User: What is the target, and where does the binder sit?

Expert: It is a flagellin N-terminal domain-containing protein from sulfur-oxidizing symbionts, possibly just one domain. The site runs along its helices, nonpolar side chains interspersed with arginines, and takes in nearby loops.

User: The target sequence is: MLQISNARVVGIDNEQRLQRQGETLLRMQDLTRNILSDMRNANDSSEGMSRSSVERVIDQMVLLLDAVESEVV

The starting design, a 90-residue minibinder, is: MSSAEEVLEIFEEALEELDSLLEEDIALLRALVELAEEAEDEDEEAAEERIEDRRREQADLGYRQAGLIVDIYDAVEELLEEIDDEDEEE

Here is the predicted structure of the unmutated complex.
Amino acid sequence: MLQISNARVVGIDNEQRLQRQGETLLRMQDLTRNILSDMRNANDSSEGMSRSSVERVIDQMVLLLDAVESEVV
Amino acid sequence: MSSAEEVLEIFEEALEELDSLLEEDIALLRALVELAEEAEDEDEEAAEERIEDRRREQADLGYRQAGLIVDIYDAVEELLEEIDDEDEEE
Repeated sequence: MLQISNARVVGIDNEQRLQRQGETLLRMQDLTRNILSDMRNANDSSEGMSRSSVERVIDQMVLLLDAVESEVV
Repeated sequence: MSSAEEVLEIFEEALEELDSLLEEDIALLRALVELAEEAEDEDEEAAEERIEDRRREQADLGYRQAGLIVDIYDAVEELLEEIDDEDEEE
């Protein structure tokens, strides 16, 4: 059952904005934790981070930059 | 300690700080949503004021998050340069 809690107080536009903020923040936290996990796994290696591991982190950092830009705009 | 190890330490510290900042931001947002959902008609003006205050709060936290993300990105680029240098020496 779908329920829009207290739509009069929040308003539909505010609800959508707050929901988008929440989705973006959770995505950023998930990316951050994935990057931390990747770094820690590479750190367990005797050879350290490989080039491919660093390139993957860079790709995730680009997604993080895109996400934070959408949050503050 | 190698340059790569120094970069990795800075990298991990910045990521942990970013995670903490994001958790704070998420907690503040959840508290706002709960306030708005529990507000009665007589509390409507106060809830709208808090929602409007969230705009400034979000801008401040977002700016701080962006700064950390840029710092982490710079550290990752430095790490990539260290890897490239090692490959080219031998």

Expert: All structures and binding effects here are computational estimates that experiments would have to confirm. Each mutant is compared with the current lead, initially the starting design. Changes are in the binder, and the partners they touch belong to the target.

User: What does D25->A/A66->G do? D25 touches target L25 near the like-charged E71, and A66 touches V68.

Expert: The mutant ranks far lower. A25 keeps its contact, but G66 loses V68. Glycine may loosen the helix, outweighing any relief of charge repulsion.

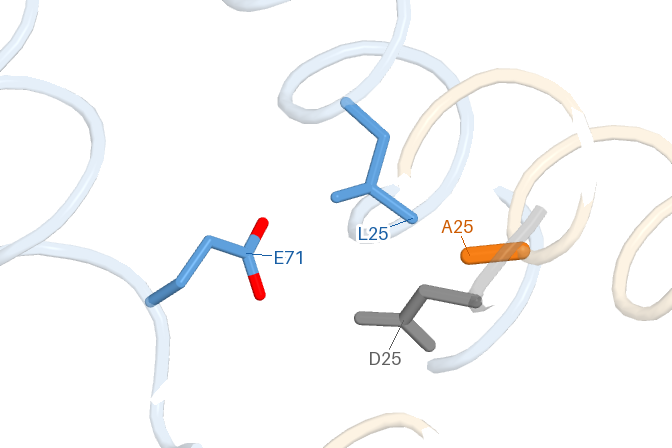
Binder D25->A near target L25 and E71, with the old side chain gray, the new one orange and target residues blue. In every panel, a dashed line is a polar contact in that particular model; the text goes by what most predictions agree on, which may be fewer bonds.

User: And Q65->M/V76->Y? Q65 grazes the target around M28, while V76 rests against V57 and I58.

Expert: It is a much poorer predicted binder. M65 reaches M28, and Y76 trades V57 for V54. The ring may be too bulky here, and distant contacts with target N6, V9 and V10 disappear.

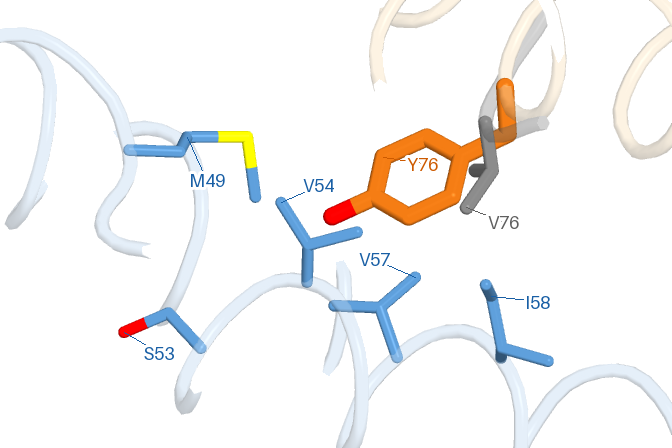
V76->Y with target V54, V57 and I58.

User: What about L29->F/A39->T? L29 meets target L18 and Q21, and loop residue A39 meets V9.

Expert: The predicted effect is strongly negative. F29 adds G22 and L25, but T39 has no stable partner, and binder A36 loses its backbone hydrogen bond to N6. Either larger side chain could be displacing that end.

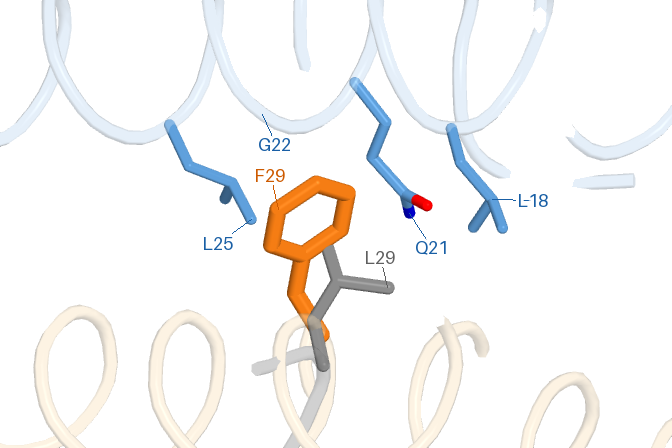
L29->F with target L18, Q21, G22 and L25.

User: In F11->L/I51->T, F11 starts against I35, M39 and V57, and I51 against V10 and N14. What happens?

Expert: This mutant ranks lower. L11 retains only M39, and T51 makes no lasting contact. Lost nonpolar coverage at either position could be responsible.

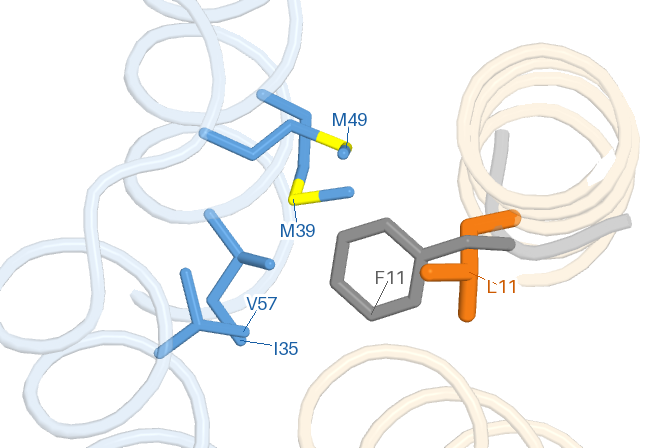
F11->L with target I35, M39 and V57.

User: How about D19->L/L79->Y? D19 forms a salt bridge with R33, and L79 lies against M49 and V54.

Expert: It is predicted to bind more tightly and becomes the current lead. L19 gives up the salt bridge but nestles against T32 and R33, whose carbon stretch can suit leucine. Y79 keeps both partners and hydrogen-bonds to the M49 backbone. Either change, or both, may explain the gain.

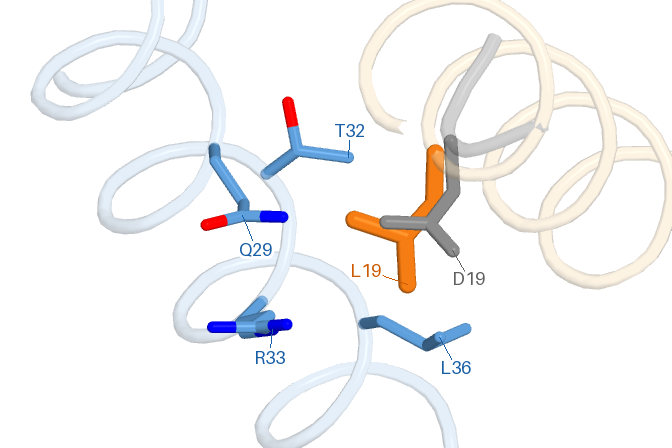
D19->L with target T32 and R33.

User: What of L29->Y/D84->S? In this lead, L29 touches target L2 and Q21, and D84 pairs with R51.

Expert: The pair is predicted to weaken binding greatly. Y29 gains contacts, including a hydrogen bond to the target's L18 backbone, while S84 reduces a salt bridge to a hydrogen bond. Bonds to target S5 and N6 vanish, suggesting that, as with phenylalanine, a ring at 29 may disturb that loop.

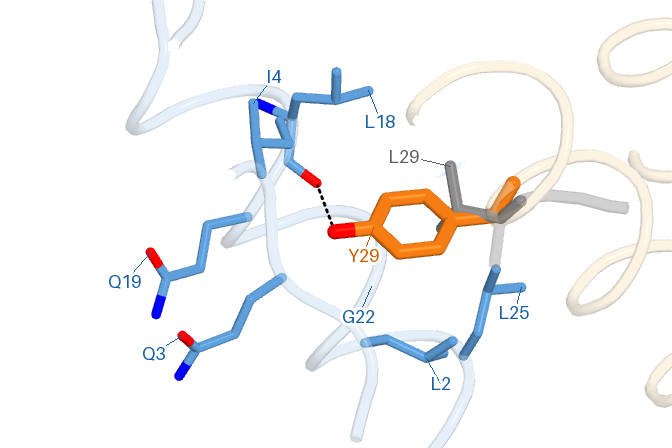
L29->Y with target L2, L18, G22 and L25.

User: And L22->I/D84->E, where L22 touches M28 and D84 still pairs with R51?

Expert: It ranks about level, so the lead stays. I22 holds M28 and adds Q29, and E84 preserves the salt bridge. Both positions seem to tolerate similar chemistry.

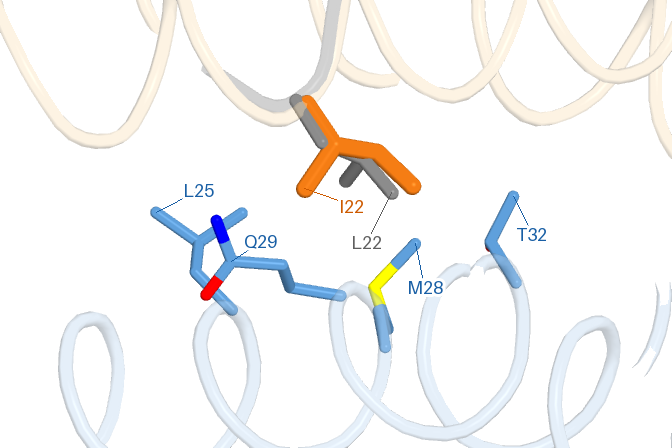
L22->I with target M28 and Q29.

User: What does L19->T/V33->A do? L19 covers T32 and R33, and V33 touches I4.

Expert: The mutant is predicted to bind far more weakly. T19 only skims T32, and A33 loses I4. Both are probably too short to cover these patches.

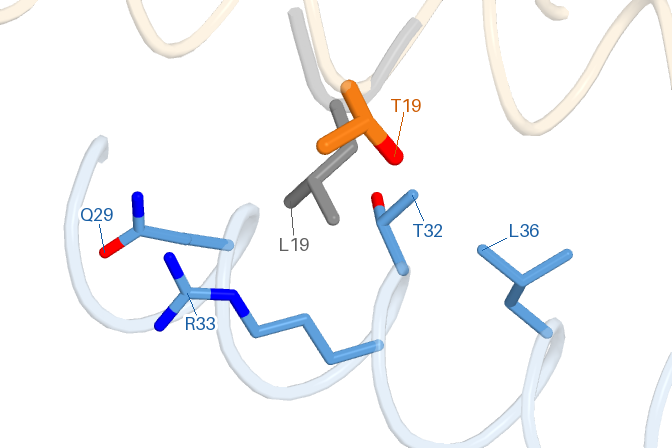
L19->T with target T32 and R33.

User: What about A36->L/V76->L? A36's backbone bonds to N6, and V76 contacts V57 and I58.

Expert: The predicted effect is roughly neutral, and neither is kept. L36 retains its bond and adds I4 and V10, while L76 keeps both partners. Binder I51 loses V10, so some contacts may simply be exchanged.

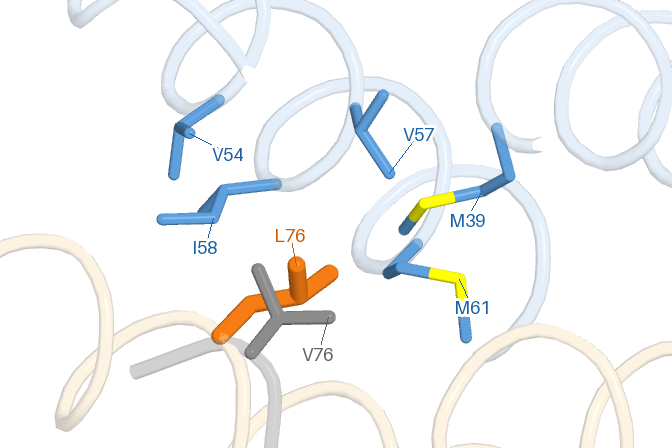
V76->L with target V57 and I58.

User: And L32->P/L80->N? L32 leans on target L18, and L80 on R51 and V54.

Expert: It ranks much lower, and no reliable bound arrangement emerges. Proline probably disrupts the first helix, and asparagine suits nonpolar packing poorly, though their effects cannot be separated.

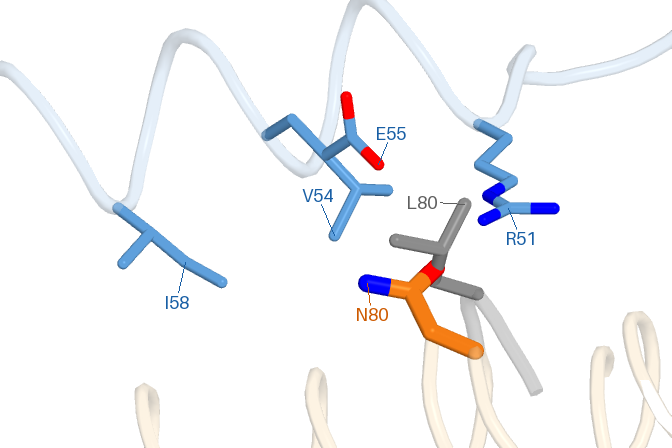
L80->N with target R51 and V54.

User: How does L18->F/I83->A fare? Binder L18 touches T32, and I83 only brushes M49 through R51 and V54.

Expert: This is a far poorer predicted binder. F18 adds M28 and A83 grazes R51, but hydrogen bonds to S5 and N6 are lost. The local contacts do not explain a drop this large.

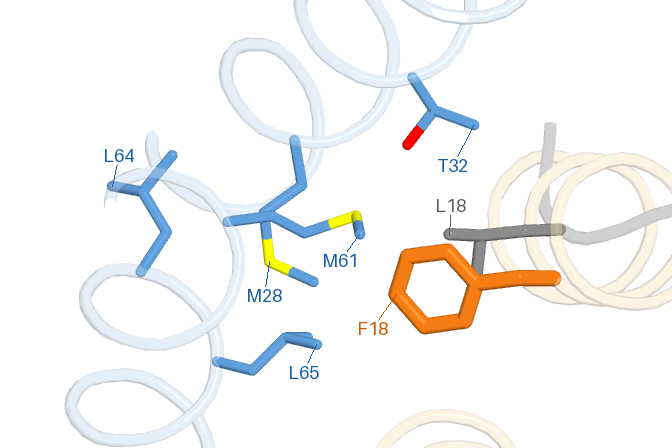
L18->F with target M28 and T32.

User: What of L18->V/E37->A? L18 again starts on T32, while E37 touches I4 and hydrogen-bonds to S5, including its backbone.

Expert: The predicted effect is markedly negative. V18 hardly reaches T32, A37 loses its partners, and backbone bonds to N6 go too. Glutamate may help anchor the target's N-terminal loop, although valine could share the blame.

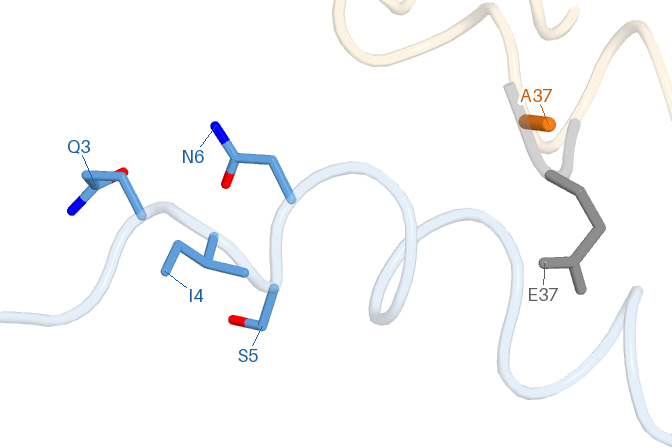
E37->A with target I4, S5 and N6.

User: And Y63->I/I83->E? Y63 only skims V72, and I83 lies loosely beside M49 through R51 and V54.

Expert: It ranks far lower. I63 has no stable partner, and E83 grazes M49 without pairing with R51. Binder Y73 loses M61 and L65, hinting at a wider shift that these light contacts do not explain.

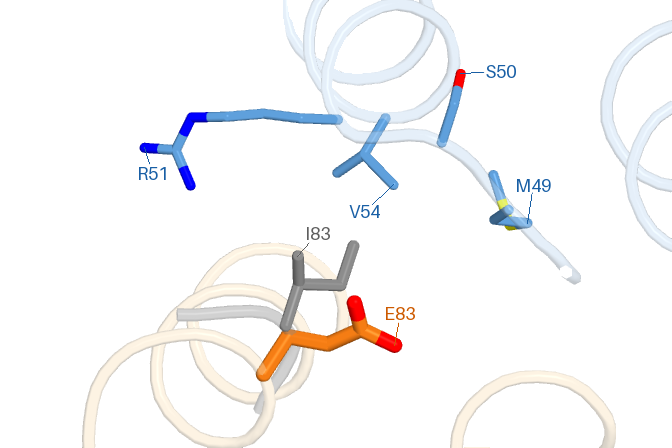
I83->E with target M49, R51 and V54.

User: What about A39->V/R55->Q? A39's backbone bonds to N6, and R55 lies against the like-charged R17.

Expert: The pair is predicted to weaken binding. V39 loses the bond, and Q55 only grazes N14. Branching at 39 may hinder the loop, as with threonine, masking any benefit from removing the charge.

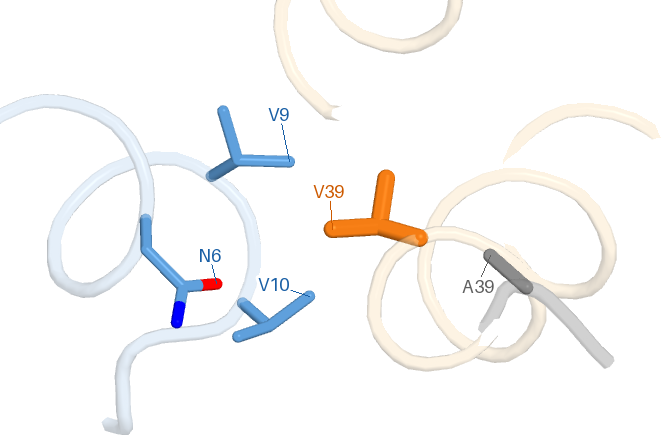
A39->V near target N6, V9 and V10, with the old binder overlaid on the new pose.

User: How about E44->D/Y79->R? E44 brushes V9, while Y79 touches M49 and V54 and bonds to the M49 backbone.

Expert: It is a poorer predicted binder. D44 makes no lasting contact, and R79 only skims V54. Losing tyrosine's packing and hydrogen bond seems the likelier cause.

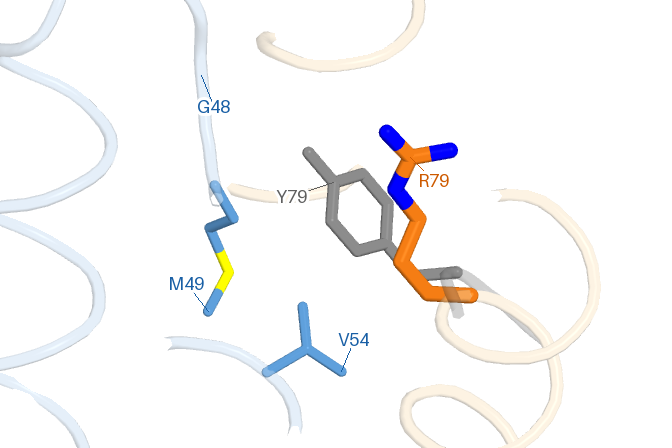
Y79->R with target M49 and V54.

User: And F11->V/G62->T? F11 now touches only M39, and G62 grazes V68 and V72.

Expert: The mutant ranks higher and becomes the current lead, keeping L19 and Y79. V11 holds M39, T62 settles against E71 and V72, and binder L8 gains a backbone hydrogen bond to N43. Threonine plausibly fills space that glycine leaves empty, but neither change is tested alone.

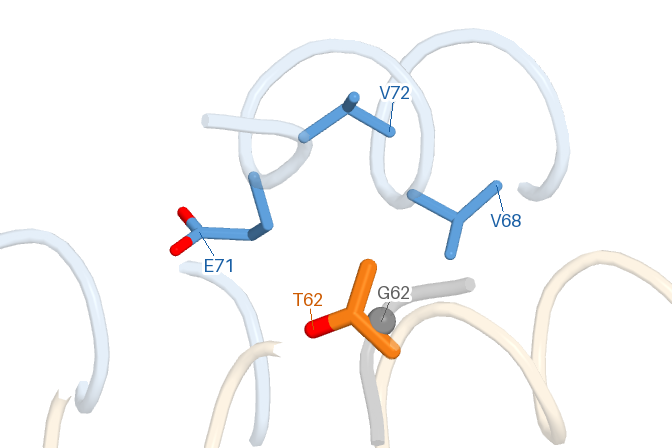
G62->T with target E71 and V72.

User: What does D25->M/I83->Y do? D25 touches target L25, and I83 now touches R51.

Expert: It is predicted to bind much more weakly. M25 keeps the same partner, while Y83 leaves R51 and only grazes M49. Every replacement at 25 or 83 accompanies a large drop, suggesting the originals fit better, though always alongside another change.

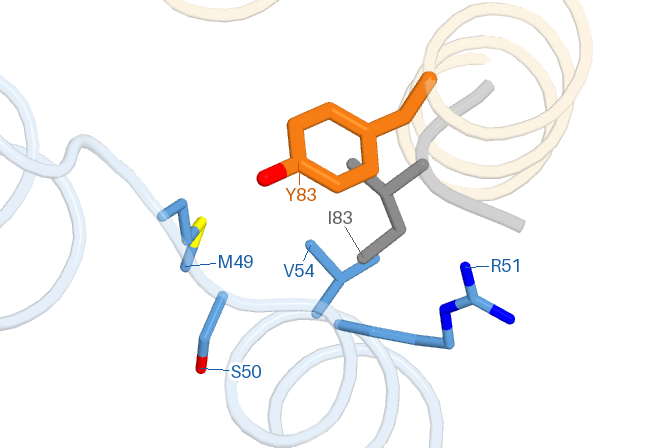
I83->Y with target M49 and R51.

User: What about E5->Y/E77->Q? E5 lightly contacts N43 and S46, and E77 brushes I58.

Expert: The ranking is essentially unchanged, so the lead stays. Y5 finds no stable partner and Q77 still brushes I58. Both positions appear peripheral.

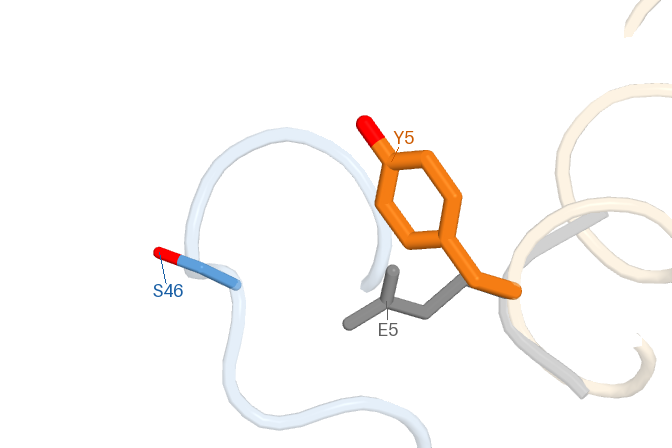
E5->Y near target S46.

User: Which design is best overall?

Expert: The one carrying F11->V/D19->L/G62->T/L79->Y. It ranks far higher than the start, with a confidently modelled interface.

Its sequence is: MSSAEEVLEIVEEALEELLSLLEEDIALLRALVELAEEAEDEDEEAAEERIEDRRREQADLTYRQAGLIVDIYDAVEEYLEEIDDEDEEE

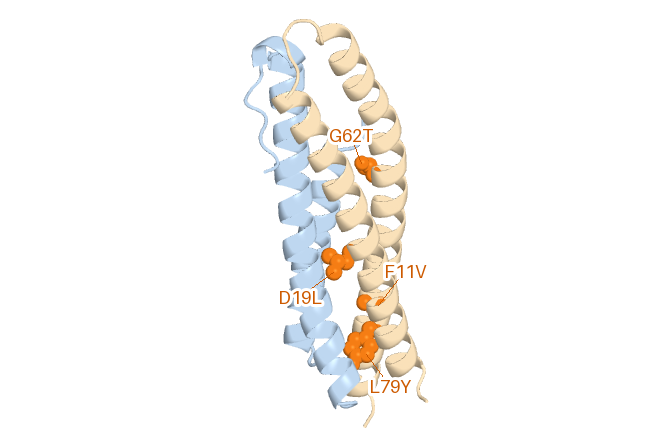
The final complex, with the target pale blue, the binder pale orange and side chains that differ from the start as orange spheres.

User: What does this target want from a binder?

Expert: The predictions favor a long nonpolar face across both binder helices. Binder L8, V11 and L15 gather around target M39, L18 and L19 cover T32, and L29 and L32 meet target L18. On the second helix, I69, I72 and Y73 cover target M61, while V76 and L80 cover V54, V57 and I58 between them. Tyrosine at 79 and threonine at 62 appear to suit the M49 and V72 loops.

Polar partners complete the favored design: acidic binder residues at 12 and 16 for target R40, at 41 for R8 and at 84 for R51, plus Q58 for Q21 and E71. Binder A36, E37 and A39 hold target S5 and N6, whose bonds disappear in many lower-ranking mutants.

With the caution that all changes come in pairs, the predictions disfavor proline or added glycine in the helices, rings at 29 and 76, branching at 39, shortening at 18, 19, 33 or 37, and replacing D25 or I83.